Mutating a nanobody against an Arenimonas SbsA Ig-like domain-containing protein

Target, the Arenimonas protein or one domain of it: MHLLSSSTSSPAAKVIADVQVHCLRPSHCQTACAPGRTVLEIHFNRPMAPTIHIFGDMPEVLGPPTWNDARDVLVIPVMLAPRARYRLRLNAGTDAGFRGEDGQLLAPCEWSFSVR

Starting nanobody binder, numbered sequentially along the chain: QVQLVESGGGSVQAGGSLRLSCVASGDEVITFYFGWFRQAPGKEREGVAALRWGKHKTYYADSVKGRFTVSLDNAKNTVYLQMNSLKPEDTALYYCAAFVMHRSDNGKRRFGNYWGQGTQVTVSA

The two are predicted to dock like this:
């Protein structure tokens, strides 16, 4: 009767990597950061939806967060207080927050740093 | 929770004006910034204008500077975008976003954002 089986698969759907933080500025656990006006940067491994969620000892936000053209770097202008310790978490469980453009939620990610 | 509802979109000829409104409602939270964003068909969402809640600090994209004005009515929890000298390139779905710091009982804070559903602006040549 029949008996030819198709073994062809589409490769395009298999290459979407899990959403991850690629880089943090300040780095996680960085100490002696300079106080004053600066930016926080969160670099992701792929393009993100515009929703954000940061929980913890959030520094004073000085302006609207912005995404770069590629949508994989978030920049947040902040004021870092002298001698402060900032302990943050990106996302917190199932609530809306950081996610890839395909809707995949970033797993909760710890981020801490201290200021001189 | 914060809910944002945009209104005031519509069709207008080039050179015309529109005023968008964004009404915020929901739980009492500390709103830091309101932003207007837009997305045209086939293009990425881009920031248009923003303001600091309760302050005279505003921000504009270069493409709209001098033509658009963002403003705030604290009593109505409403942010406006006055759009003058409209161009066909301004055609897009316009979104309102609120950047919010939730206060926590234990001294922790949650910084995040909320988005409206969008209102269409169409500018014909």
């Amino acid at each position: 009767m029949h008996l030819l089986s198709s073994s062809t698969s589409s490769p395009a759907a298999k290459v979407i990597a899990d959403v991850q933080v690629h880089c943090l500025r300040p780095s996680h656990c960085q100490t002696a950061c300079a106080p004053g006006r600066t930016v926080l940067e969160i670099h992701f491994n792929r393009p993100m939806a515009p929703t954000i969620h940061i929980f913890g000892d959030m520094p004073e936000v000085l302006g609207p967060p912005t995404w770069n053209d590629a949508r994989d770097v978030l920049v947040i202008p902040v004021m870092l207080a002298p001698r402060a310790r900032y302990r943050l978490r990106l996302n917190a469980g199932t609530d809306a927050g950081f996610r890839g453009e395909d809707g995949q939620l970033l797993a909760p990610c710890e981020w801490s740093f201290s200021v001189r | 929770q914060v809910q944002l509802v945009e209104s005031g979109g519509g069709s207008v000829q080039a050179g015309g004006s529109l005023r968008l409104s964004c009404v915020a409602s929901g739980d009492e939270v500390i709103t830091f910034y309101f932003g207007w964003f837009r997305q045209a068909p086939g293009k990425e969402r881009e920031g248009v204008a923003a303001l600091r809640w309760g302050k005279h600090k505003t921000y504009y994209a270069d493409s709209v500077k001098g033509r658009f004005t963002v403003s705030l009515d604290n009593a109505k929890n409403t942010v406006y975008l006055q759009m003058n000298s409209l161009k066909p390139e301004d055609t897009a779905l316009y979104y309102c976003a609120a950047f919010v710091m939730h206060r926590s009982d234990n001294g922790k804070r949650r910084f995040g954002n909320y988005w409206g559903q969008g209102t269409q602006v169409t500018v014909s040549a």

All structures and binding effects here are computed predictions, not measurements.

The first variant combines F32M, F99D and R109I. The binder's Phe32 grazes target Val61, Phe99 rests on target Pro65, and Arg109 hydrogen-bonds to the backbone of target Gly56 and Met58. Carrying these mutations, the binder is predicted to attach much less firmly. No reliable pose emerges. Placing a charge against proline or removing arginine's hydrogen-bond donors could be responsible.

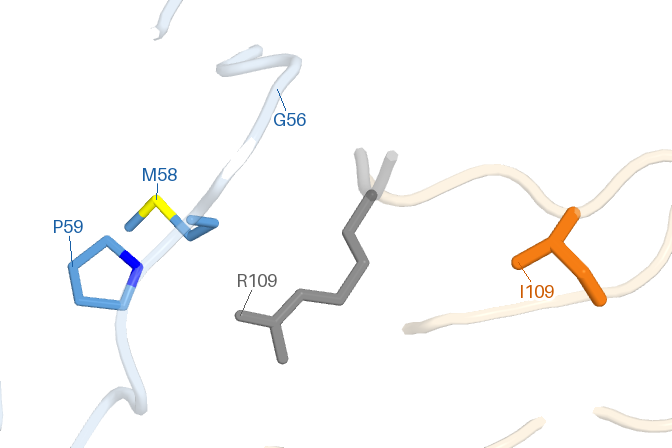
R109I laid onto the parent's pose near target Gly56, Met58 and Pro59, with the old side chain gray, the new one orange and target residues blue. Throughout, dashed lines are the polar contacts of just the one model drawn; the description keeps to bonds found in a majority of the models.

Next come F32L, A50L and F111A. The binder's Phe32 and Ala50 brush target Val61 and Pro64, respectively. Its Phe111, in CDR3, contacts target Ile52, Met58, Val61, Pro65 and Ile76 and pairs backbones with Ile54. Introducing these mutations sharply lowers predicted affinity. The binder has no dependable placement, perhaps because alanine leaves that hydrophobic patch uncovered.

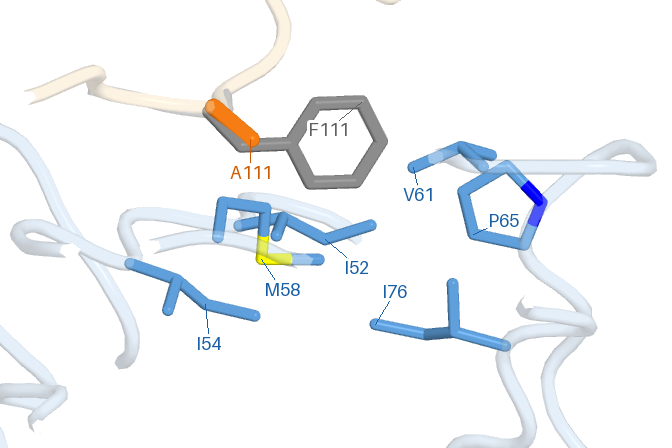
F111A among target Ile52, Ile54, Met58, Val61, Pro65 and Ile76.

R52W, K108H and N113T replace an arginine that skims target Val61, a lysine salt-bridged to target Asp57, and an asparagine hydrogen-bonded to the backbone of target Pro50 and Ile52. Predicted binding worsens greatly. The pose is uncertain, but mostly neutral histidine and shorter threonine seem poor substitutes in those polar interactions.

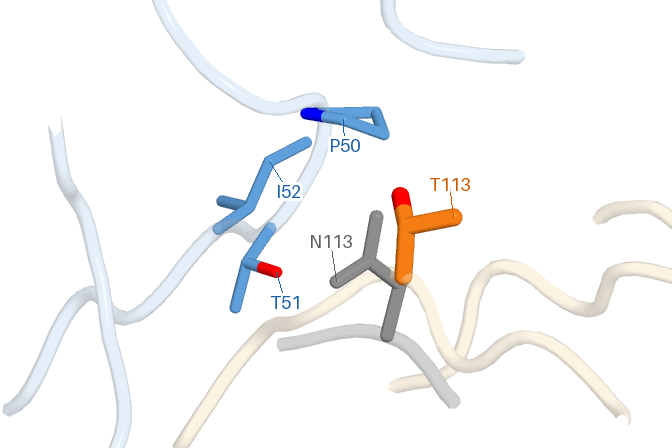
N113T beside target Pro50, Thr51 and Ile52.

R109Y and N113I alter two CDR3 residues that bond to the target backbone, at Gly56 and Met58 and at Pro50 and Ile52. According to the structural model, they greatly decrease binding. No convincing complex forms. Isoleucine's side chain cannot hydrogen-bond, and tyrosine has a very different shape from arginine, so either may contribute.

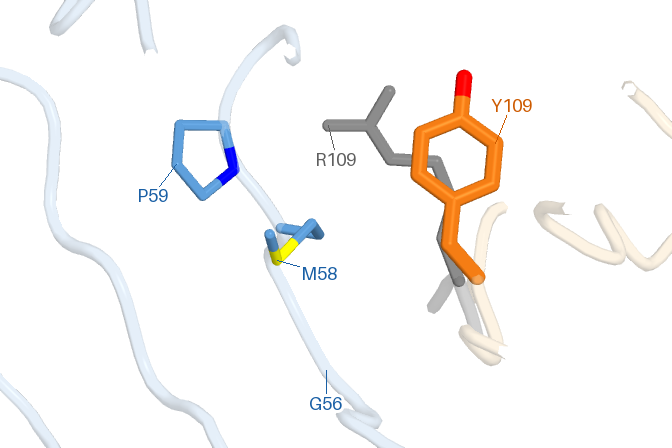
R109Y laid onto the parent's pose near target Gly56, Met58 and Pro59.

Another variant joins R109Y, F111L and N113K, changing the same two hydrogen-bonding residues and the ring against target Ile52 and Met58. The binder is expected to hold on far less firmly. With no trustworthy pose, the three effects cannot be separated.

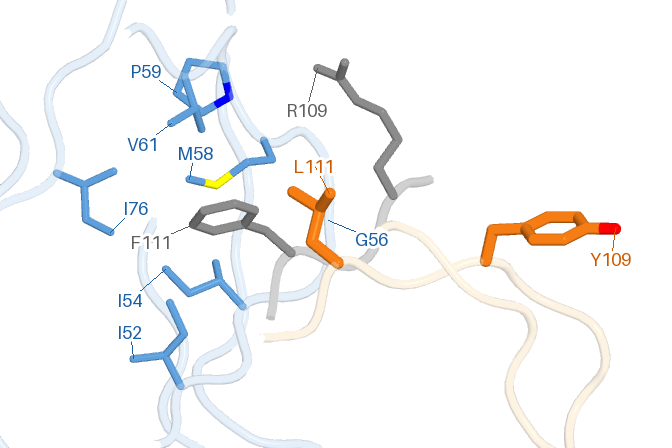
R109Y and F111L laid onto the parent's pose near target Ile52, Ile54, Gly56 and Met58.

M101L accompanies R109Y. The binder's Met101 lies against target Met58, whose backbone accepts a hydrogen bond from Arg109. The pair cuts predicted affinity steeply and leaves the pose unresolved. The recurring R109Y is a suspect, though it never appears alone.

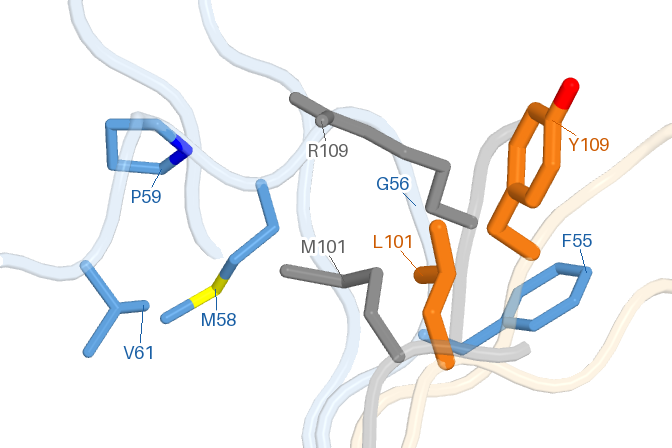
R109Y and M101L near target Phe55, Gly56 and Met58.

S104T, F111L and G112S all fall in CDR3. Ser104 has no steady target contact, Phe111 covers the hydrophobic patch around target Ile52, and Gly112 lightly touches target Ile52 and His53. Modelled binding improves, and this variant becomes the parent.

Thr104 now meets target Phe55, while the binder's Arg110 lets go of it. Leu111 covers less of the patch but keeps target Ile52 and the backbone bond to Ile54, and Ser112 remains marginal. The binder's framework Glu44 gains a salt bridge to target Arg71. The new contacts may outweigh the smaller side chain at 111, though no single mutation can be credited.

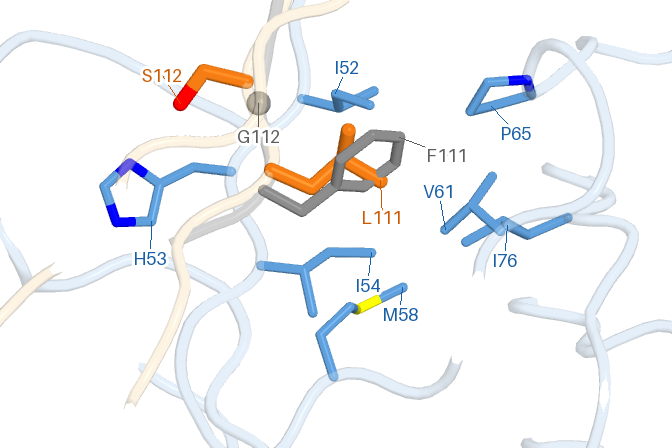
F111L and G112S near target Ile52, His53, Ile54 and Met58.

F32H, K108R and R109G are tried on this parent, where Phe32 leans on target Val61, Lys108 pairs with target Asp57, and Arg109 bonds to target Gly56 and Met58. The model indicates decreased binding. Arg108 preserves the salt bridge and Gly109 the backbone bond to Gly56, but His32 loses Val61 and Gly109 loses Met58. Those losses plausibly outweigh a new contact between the binder's Leu111 and target Met58.

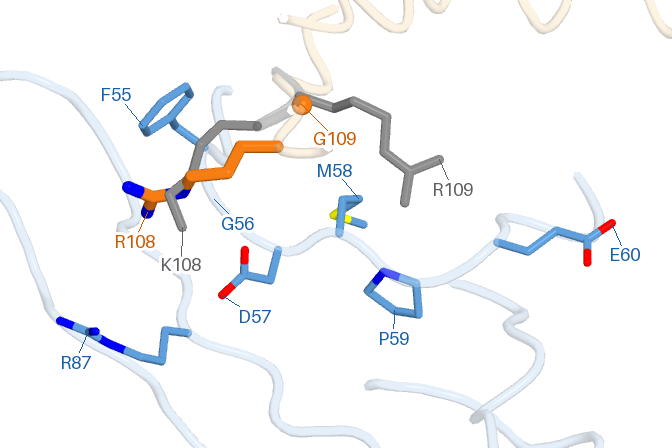
K108R and R109G near target Phe55, Gly56, Asp57 and Met58.

F32M and R109M put methionine in place of the ring on target Val61 and the arginine on target Gly56 and Met58. The binder is predicted to attach much more weakly. Met32 still reaches Val61, while Met109 keeps only the Gly56 backbone bond. Losing Met58 probably matters, but the contacts do not explain why this drop exceeds the previous one.

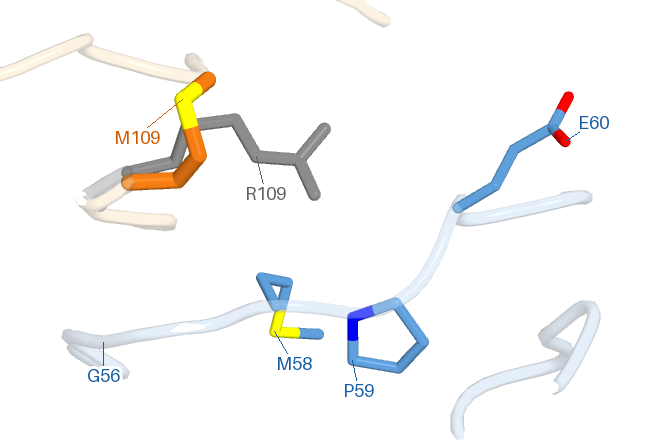
R109M near target Gly56, Met58, Pro59 and Glu60.

F32S and R110W change the binder residues touching target Val61 and His53, respectively. Introducing them strongly reduces computed affinity. Trp110 reaches both target His53 and Phe55, and Leu111 picks up target Met58. However, Ser32 loses Val61, and the binder's Lys108 loses target Gly56 and its salt bridge to Asp57. The bulky indole may gain its contact at the lysine's expense.

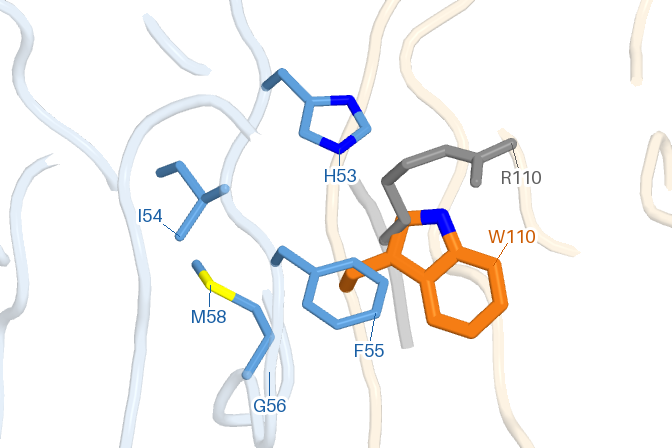
R110W near target His53, Phe55 and Gly56.

F32I and R52Y modify CDR1 and CDR2 at residues that both touch target Val61, the arginine only faintly. Predicted binding worsens considerably. Ile32 retains Val61, Tyr52 settles against target Leu62 and Pro64, and Arg110 regains target Phe55. The binder's Tyr33, however, loses its hydrogen bonds to the backbone of target Leu62 and Gly63. The new ring may crowd its neighbour, leaving a hydroxyl without a partner.

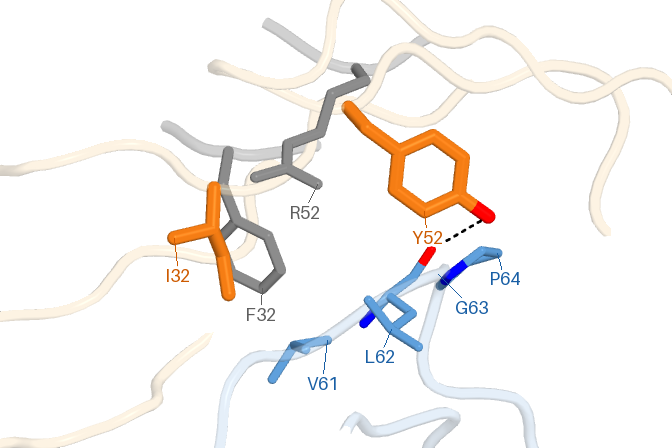
R52Y and F32I along target Val61, Leu62, Gly63 and Pro64.

R110L and L111G replace the binder residues lying along target His53, Ile52 and Ile54. In the structural model, they decrease binding by a wide margin. No credible pose remains. Glycine offers Ile52 no side chain, and its flexibility may loosen the pairing with the target strand.

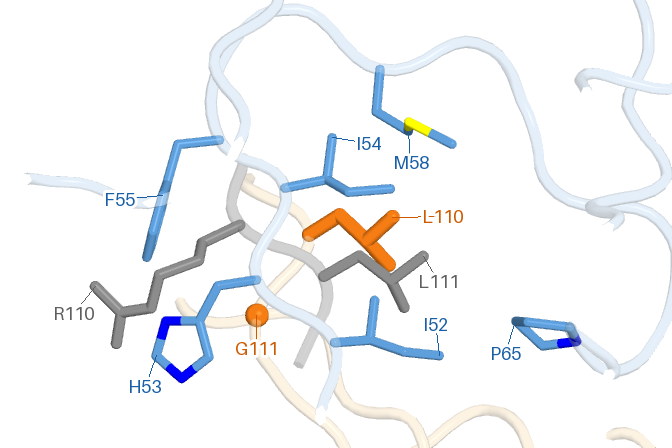
L111G and R110L near target Ile52, His53, Ile54 and Phe55.

K108L, R109K and L111D change the binder's partners for target Asp57, Met58 and Ile52, respectively. Attachment is expected to be far weaker. The binder cannot be placed reliably. Leucine cannot form a salt bridge, and aspartate would bring a charge to a hydrophobic patch, so both are plausible causes.

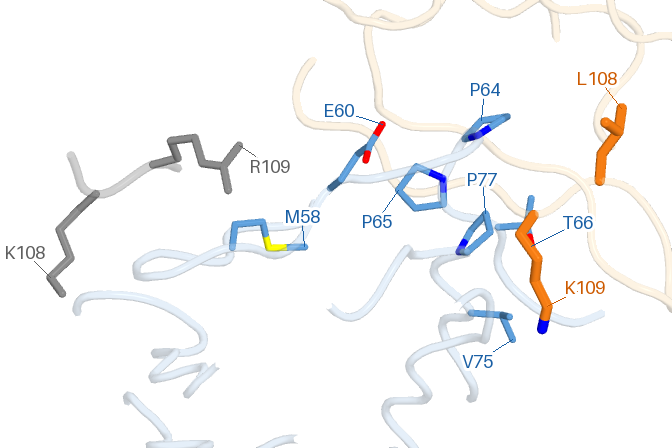
K108L and R109K laid onto the parent's pose, with target Met58, Glu60, Pro64 and Pro65 drawn.

F99N, K108R and N113G affect the ring on target Pro64 and Pro65, the lysine at target Asp57, and the asparagine bonded to target Pro50 and Ile52. Together they greatly lower predicted affinity. The pose is indeterminate. Since Arg108 can keep the salt bridge, the lost ring and amide seem likelier causes.

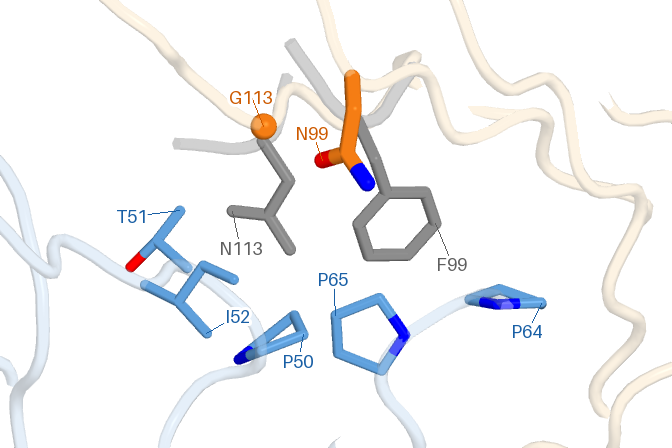
N113G and F99N laid onto the parent's pose near target Pro50, Ile52, Pro64 and Pro65.

A50M and N113I replace the alanine just reaching target Pro64 and the asparagine along target Pro50, Thr51 and Ile52. Computed binding deteriorates sharply, with no settled pose. Isoleucine would forfeit the amide's hydrogen bonds, and methionine may be too large at position 50.

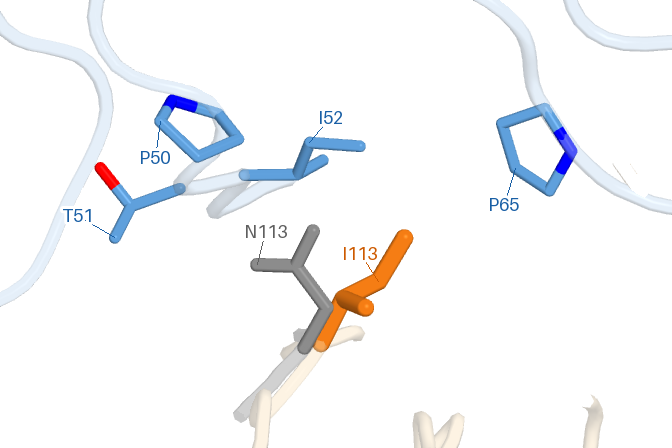
N113I near target Pro50, Thr51, Ile52 and Pro65.

Y33F and F99W exchange aromatic residues. The binder's Tyr33 lies along target Leu62 to Pro64 and hydrogen-bonds to the backbone of Leu62 and Gly63, while Phe99 covers target Pro64 and Pro65. According to the model, the pair increases binding, and both mutations are kept.

Phe33 gives up the hydrogen bonds but stays against Gly63 and Pro64, Trp99 holds both prolines, and the binder's Met101 leaves target Met58. The broader indole may stack better on proline, although the contacts alone do not explain the gain. The tyrosine's bonds appear dispensable here, possibly because the binder's Arg52 bonds to the Leu62 backbone in this design.

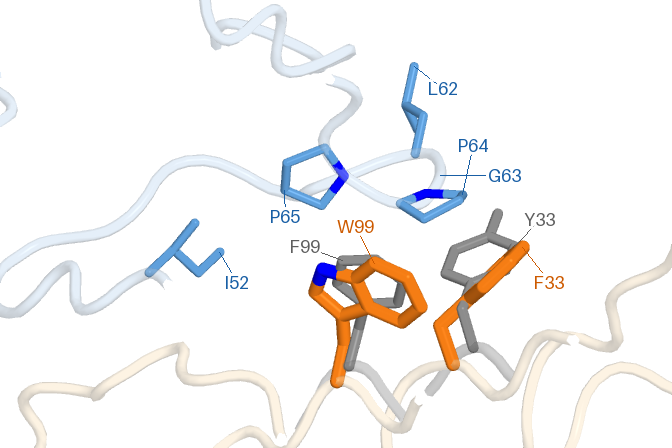
Y33F and F99W near target Leu62, Gly63, Pro64 and Pro65.

The best design carries Y33F, F99W, S104T, F111L and G112S. It is predicted to bind far better than the starting nanobody, with moderate confidence in its interface.

Final sequence: QVQLVESGGGSVQAGGSLRLSCVASGDEVITFFFGWFRQAPGKEREGVAALRWGKHKTYYADSVKGRFTVSLDNAKNTVYLQMNSLKPEDTALYYCAAWVMHRTDNGKRRLSNYWGQGTQVTVSA

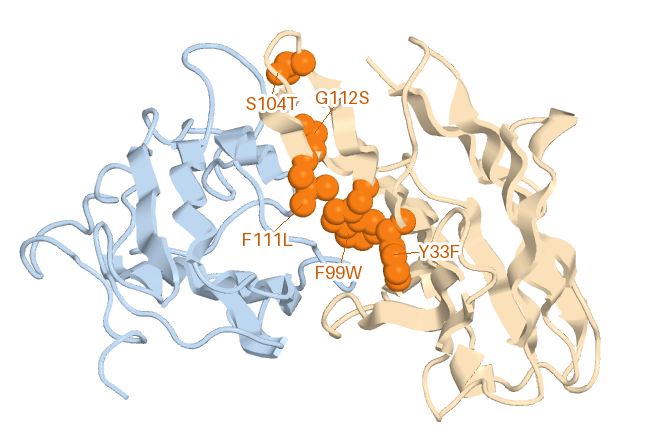
The final complex, with the target pale blue, the binder pale orange and side chains that differ from the start as orange spheres.

The predictions favor a CDR3 that runs along the target from Pro50 to Met58, making hydrogen bonds to its backbone. That means asparagine at binder position 113 for target Pro50 and Ile52, arginine at 109 for target Gly56 and Met58, and a sizeable hydrophobic residue at 111, leucine in the best design, against target Ile52. They also favor a positive charge at binder position 108 for target Asp57 and aromatic rings at 32, 33 and 99 over target Val61 to Pro65. In supporting roles, the binder's Thr104 meets target Phe55, Arg110 meets target His53, Trp115 meets target Pro50, and Glu44 pairs with target Arg71.

The model disfavors variants that replace the binder's Phe32, Arg109 or Asn113, put a tiny or charged residue at 111 or a small polar one at 99, or add bulk at 50, 52 or 110. Because every variant combines mutations, these preferences are inferred from patterns across variants.